How can a small protein hold on to a surface crowded with positive charge? The site on interleukin 34 from Archelosauria considered here was rich in lysine and arginine, with a few nonpolar side chains among them. Such a surface poses a problem of both charge and shape, since these basic residues carry their charged tips on long, greasy stems.

The target sequence was: MQRGYVPFLYSVAVLGLAAAVPEECTIIEALQNKLTYQQRLQYMKHYFPINYTVNVQFEEVLRPSNITRLREQDVSELSLRCLWLSVNSQVLPKIRAVLLEKHPSWEYIQDLCVLFEQLDEEYEDCNQGKMDTTVWDVVEQVLTGDAGSSRKPVRPKALLDNCVKVMRMLYNESCASRSLPGQPERRQLPAHGGAIGGGN

The starting binder, a 73-residue minibinder, was: MKTELEKFVDFILEELDALIDGPDAKEAKKQIKSALEKKDADKARELIKKYSLFDPSEEDVQGIFKHIEEFLN

Modelled complex:
Amino acid sequence: MQRGYVPFLYSVAVLGLAAAVPEECTIIEALQNKLTYQQRLQYMKHYFPINYTVNVQFEEVLRPSNITRLREQDVSELSLRCLWLSVNSQVLPKIRAVLLEKHPSWEYIQDLCVLFEQLDEEYEDCNQGKMDTTVWDVVEQVLTGDAGSSRKPVRPKALLDNCVKVMRMLYNESCASRSLPGQPERRQLPAHGGAIGGGN
Amino acid sequence: MKTELEKFVDFILEELDALIDGPDAKEAKKQIKSALEKKDADKARELIKKYSLFDPSEEDVQGIFKHIEEFLN
């Protein structure tokens, strides 16, 4: 009766069409809507003291060029998504911890933390040992490391910039079925990014 | 004590950290810094387009271009 309301033109279909859009893509879309450039600028720069930084592990600074390099090393997409999830699940609470609940940015960060908690519930494979072993070691360091690890002062906005840019690299194809061909999701990094472009 | 131009240049270079990365990033940011210090908005935008890992239509790239336009023009 209502089979066709979610149009087959978005997917091959019948393969669980009522859940044809994975729950992770719903959460990714919510994250994209919260991580616009203007919101990151307002909540993470304008409402923060000038030059404010948080100390994070070196492994918690996950840049677009890190993803490019790992892809060139044939690291699986599942491993990259698990890494991204682990990093931001640790980093966002660190930003939240420096804010009082009255701060204008507190609810913004809290909403992001909640979305990552929801996303973590959708990633059972990260907990089932399906990651590449090299990534597993990095994720373990991210989740358990602390006072003894090397640390780096980073501005809160820079952490969210990395979050959303890496997110787009990891989900632009799998969640692109909600967008027509030729959409911004095709703004992926160059296929040869590790060999061309990017800086020193 | 930094001037307003120096603060603006630092702001733009910080905004570029997620967009310009990898082996050429240091030299690219050096060239962009020089263009901004000379208030050459066209050159700065051309360099950003050249070195950005992301398409110029991306909202972050367009936001940076708007900052440059508002400050220098």

All structures and binding effects described here were computed, and none was measured. In the starting model, the binder's first helix lay along target residues L41, K45, R155, K157 and D161. Its loops reached the target's R63, P64 and S65, while its acidic E58, E59 and D60 faced the target's R40, K165 and R168. Each trial made a swap in the current lead, initially the starting binder, and was compared with that lead.

The first trial, A25V, came out behind in the prediction. Neither alanine nor valine at this position in the binder's second helix kept a steady contact with the target, although the binding pose shifted. Valine is less suited to helices than alanine, but the contacts themselves offered no explanation.

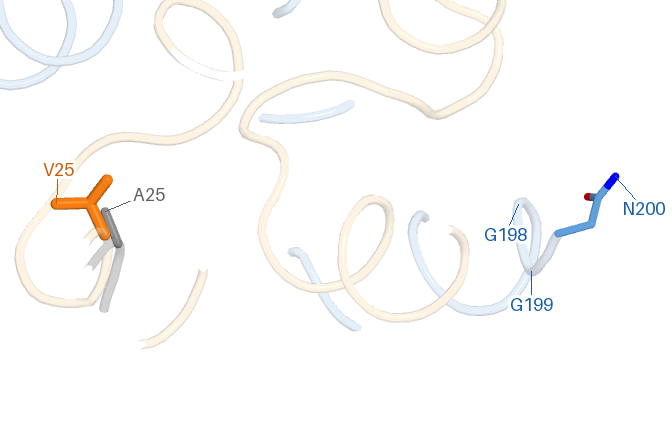
A25V near target residues G198, G199 and N200, with the old side chain in gray, the new one in orange and the target's residues in blue. Throughout, dashed lines are the polar contacts of just the one model drawn; the text goes by what most predictions agree on, which may be fewer bonds.

With A25K at the same position, predicted affinity decreased sharply, and the complex could no longer be modelled reliably. An added positive charge might be unwelcome near a basic target, yet neutral valine had also cost something, so a need for a small side chain would fit both results.

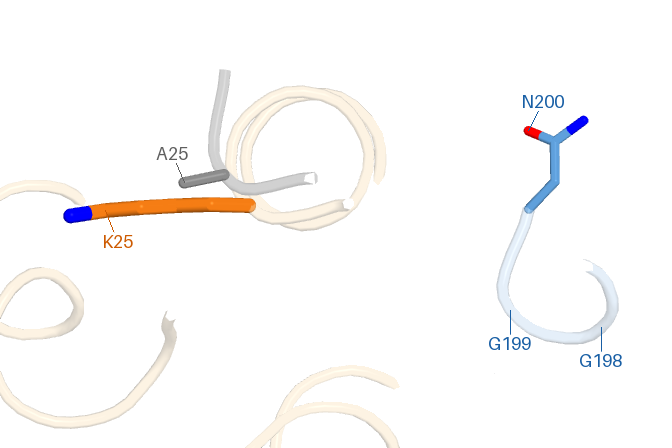
A25K near target residues G198, G199 and N200.

E58R was predicted to diminish binding greatly. From a binder loop, the glutamate had formed salt bridges with target K165 and R168. The variant had no dependable pose, plausibly because arginine removed the negative partner of those residues and brought a like charge instead.

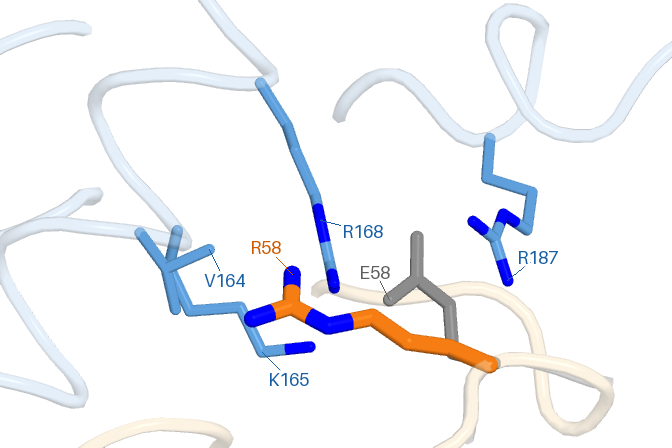
E58R laid onto the earlier design's pose, with target residues V164, K165, R168 and R187.

For L19M, in the binder's first helix, predicted affinity was much lower. Leucine had rested against target K165, whereas with methionine the binder's placement became uncertain. Both are hydrophobic, so the branched, less flexible shape of leucine may have mattered.

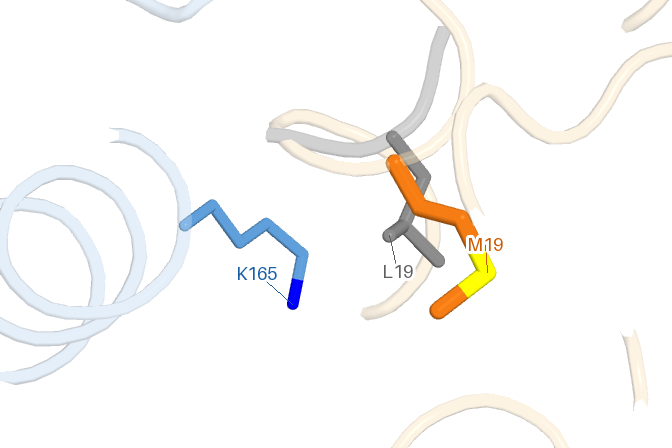
L19M beside target residue K165.

E14R, also in the first helix, came out far behind in the prediction. The glutamate had paired with the charges of target K45 and R155 and lain against R155. Arginine could not make those salt bridges, which may have unsettled this particular lead, but no trustworthy pose emerged to check that idea.

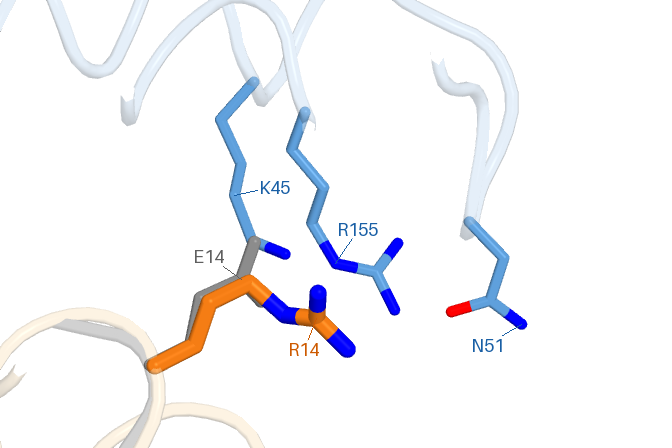
E14R laid onto the earlier design's pose, with target residues K45, N51 and R155.

The next trial, E58L, was predicted to destabilize the complex severely. Leucine could not replace the salt bridges to target K165 and R168, and the pose was again unresolved. Since a neutral residue fared poorly just as a positive one had, losing the carboxylate was probably damaging even without repulsion.

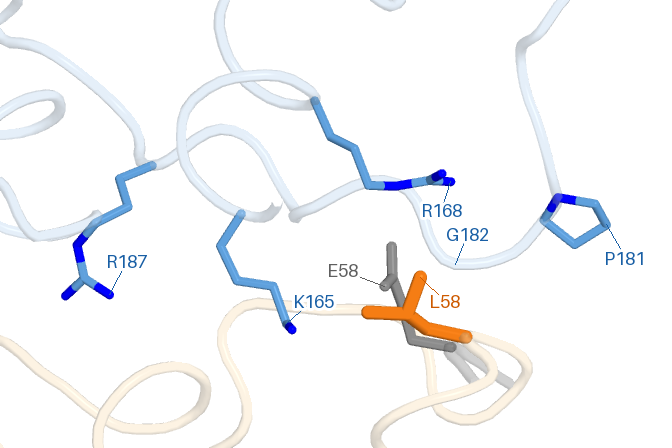
E58L with target residues K165, R168, P181, G182 and R187.

Predicted affinity decreased with F11Y. In the binder's first helix, phenylalanine had packed against target L41 and K45, but tyrosine kept only K45. Elsewhere, binder E59 lost its salt bridge to target R168. The added hydroxyl may have been a poor match for the nonpolar surface around L41.

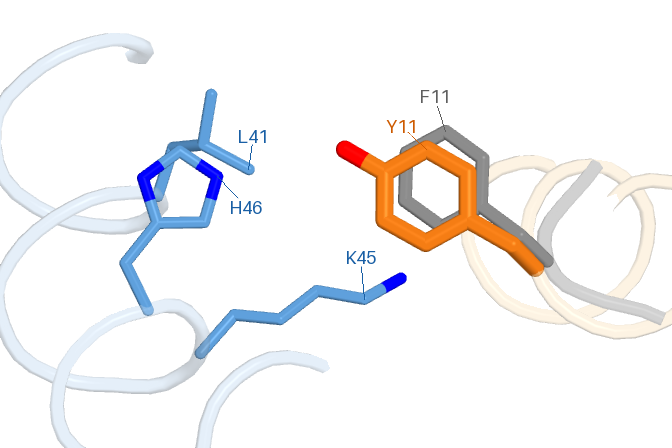
F11Y with target residues L41, K45 and H46.

D60E lowered predicted affinity by a wide margin. The aspartate, in the binder's fourth helix, had bridged to target R40, K165 and R168 and nestled against Y37 and K165, despite the like charge of target D161 nearby. Glutamate preserved the charge but yielded no reliable pose, suggesting that this crowded pocket had little tolerance for an extra methylene.

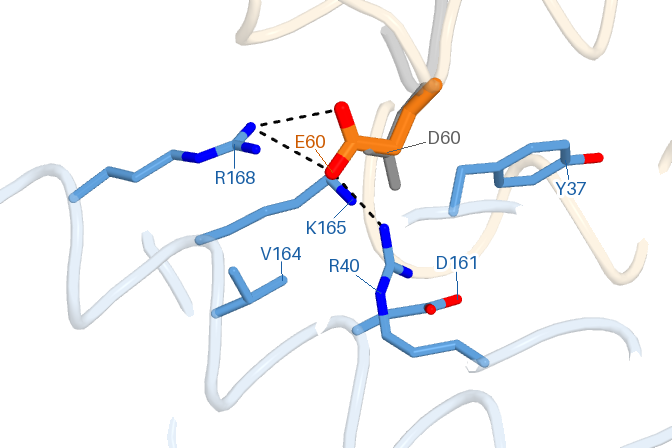
D60E among target residues Y37, R40, D161, V164, K165 and R168.

L53M was predicted to boost binding. Leucine in this binder loop had only grazed target P64, while methionine packed against it in a shifted pose. The longer, more flexible chain probably reached the proline ring more easily. This variant became the current lead.

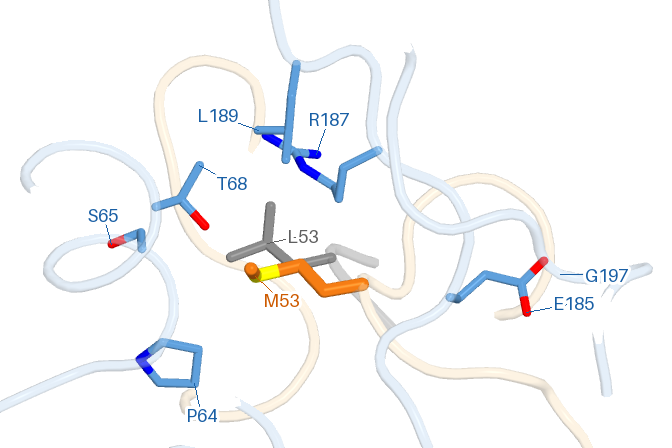
L53M with target residues including P64, S65 and T68.

Adding E69D made predicted affinity higher, and the swap was carried forward alongside L53M. Neither residue at this position in the fourth helix touched the target steadily. The pose shifted, however, and binder D21 gained a salt bridge with target R63. The benefit thus appeared indirect, and the contacts did not reveal how the shorter side chain brought it about.

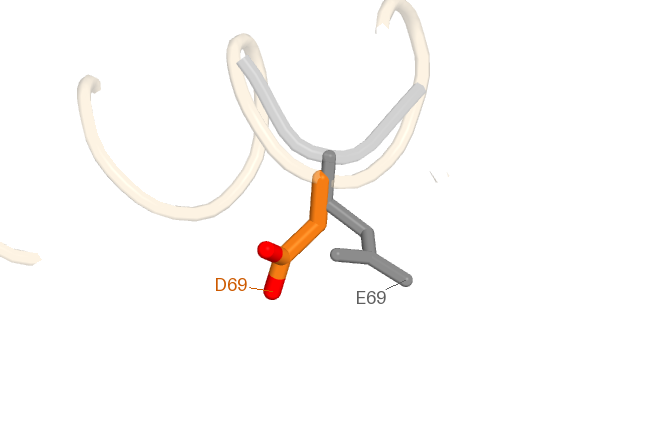
E69D, with no target residue close enough to be drawn.

M53V fell far behind the current lead in the prediction. Methionine had by now been packing against both P64 and S65 of the target, and valine lost both, merely brushing R187. Binder D21 gained a hydrogen bond to the backbone of target S65, evidently too little to compensate. The order of methionine, then leucine, then valine suggested that reach mattered here.

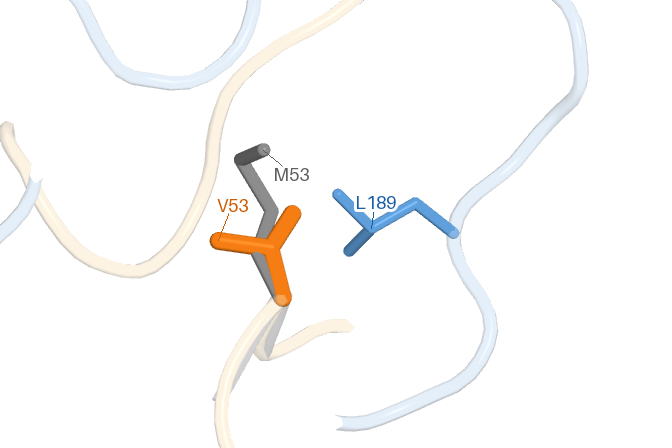
M53V, with the old binder laid onto the new pose and target residue L189 drawn.

With E59D, predicted affinity increased, and the swap joined the current lead. At this position in the fourth helix, aspartate kept the packing against target Y37 and the hydrogen bond to its backbone, but gave up contact with T36 and a salt bridge to R168. As the pose shifted, binder D21 gained a hydrogen bond to the backbone of target S65, while binder M53 lost touch with S65. The shorter acid may have let the whole binder settle more favorably, even at the price of a salt bridge.

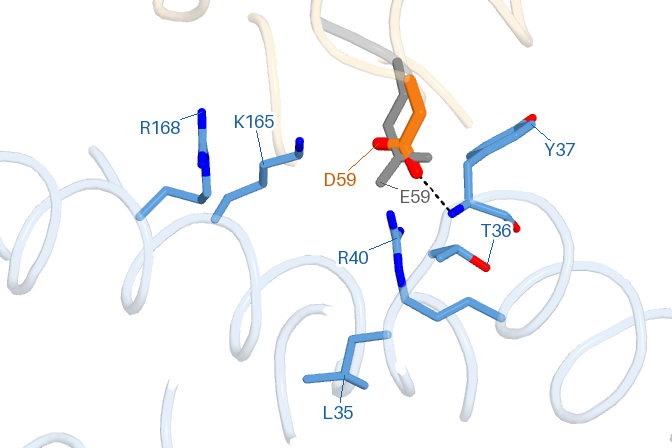
E59D with target residues including T36, Y37, R40 and R168.

F11I was predicted to diminish binding markedly. Isoleucine retained target K45 but not L41, and the pose moved. Binder D21 lost its packing and salt bridge with target R63, and binder H67 its hydrogen bond to target Y37. Hydrophobicity alone was apparently insufficient without the broad, flat ring.

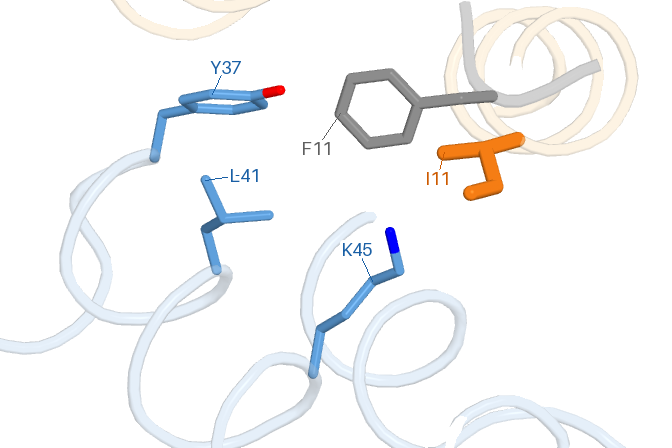
F11I with target residues Y37, L41 and K45.

E14R, tried again on the current lead, left predicted affinity essentially unchanged and was not kept. The salt bridges to target K45 and R155 disappeared, but in a shifted pose arginine still packed against R155 despite their like charges. The contrast with the earlier trial suggested that the intervening swaps had made the interface less dependent on this glutamate.

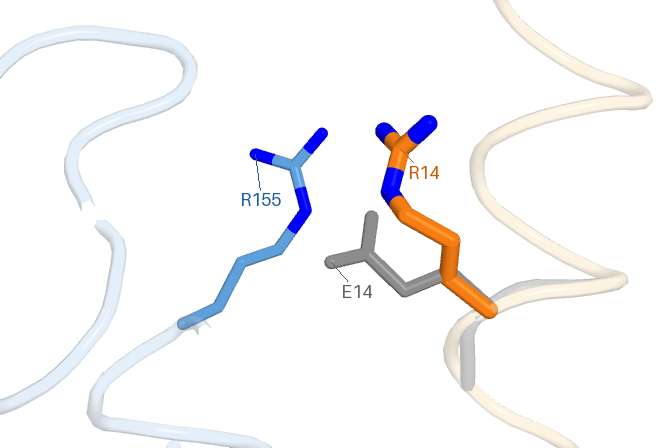
E14R, with the old binder laid onto the new pose and target residue R155 drawn.

Predicted affinity was far lower for F11A. Alanine lost target L41 and scarcely reached K45, the pose shifted, and binder H67 lost both its hydrogen bond and its packing with target Y37. Every replacement tried for F11 had forfeited L41, which pointed to that contact as an anchor for the first helix.

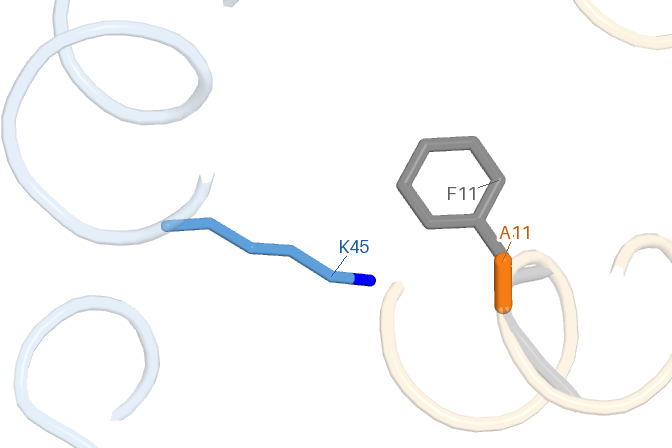
F11A, with the old binder laid onto the new pose and target residue K45 drawn.

F54L was predicted to destabilize the complex substantially. From its binder loop, phenylalanine had spanned target P64, K165 and M169, whereas leucine touched only K165. In the shifted pose, binder L19 lost its packing on K165 and binder D17 its backbone hydrogen bond to target R63. A new salt bridge from binder D59 to target R168 and relief of the like-charge approach between binder E15 and target D161 did not make up the difference, probably because leucine was too small to cover the nonpolar patch.

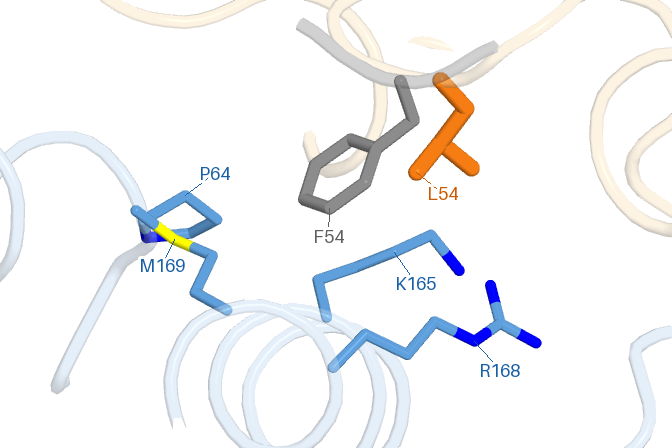
F54L with target residues P64, K165, R168 and M169.

The best design overall carried L53M+E59D+E69D. It came out far ahead of the start in the prediction, with a confidently modelled interface.

Its sequence was: MKTELEKFVDFILEELDALIDGPDAKEAKKQIKSALEKKDADKARELIKKYSMFDPSEDDVQGIFKHIDEFLN

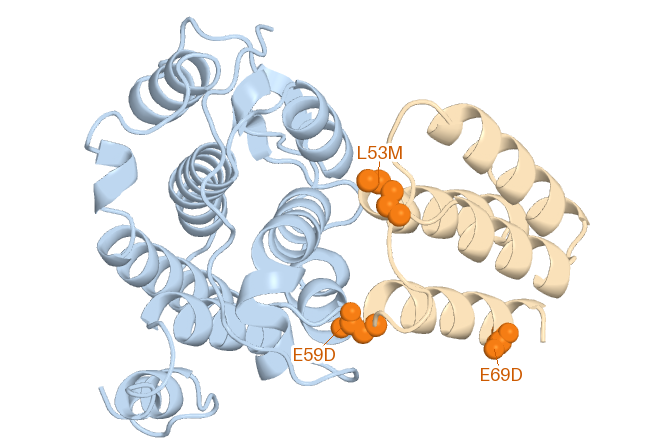
The whole final complex, with the target in pale blue, the binder in pale orange and the side chains that differ from the start as orange spheres.

For this target, the predictions favored nonpolar anchors of the proper shape: phenylalanine at binder position 11 against target L41 and K45, phenylalanine at 54 across P64, K165 and M169, leucine at 19 against K165, and methionine at 53 reaching P64. They also favored acids of particular lengths, with binder E58 facing target K165 and R168, D60 between R40 and K165, and D59 at the backbone of Y37. Away from steady contact, alanine was preferred at 25 and aspartate at 69. Binder E15, D21 and H67 supplied polar contacts in the final model but were never swapped, and the need for E14 depended on the rest of the design. The changes to avoid, by these predictions, were shrinking either phenylalanine, adding a hydroxyl at 11, shortening 53, enlarging 25, replacing leucine with methionine at 19, removing the charge at 58 and lengthening the acid at 60.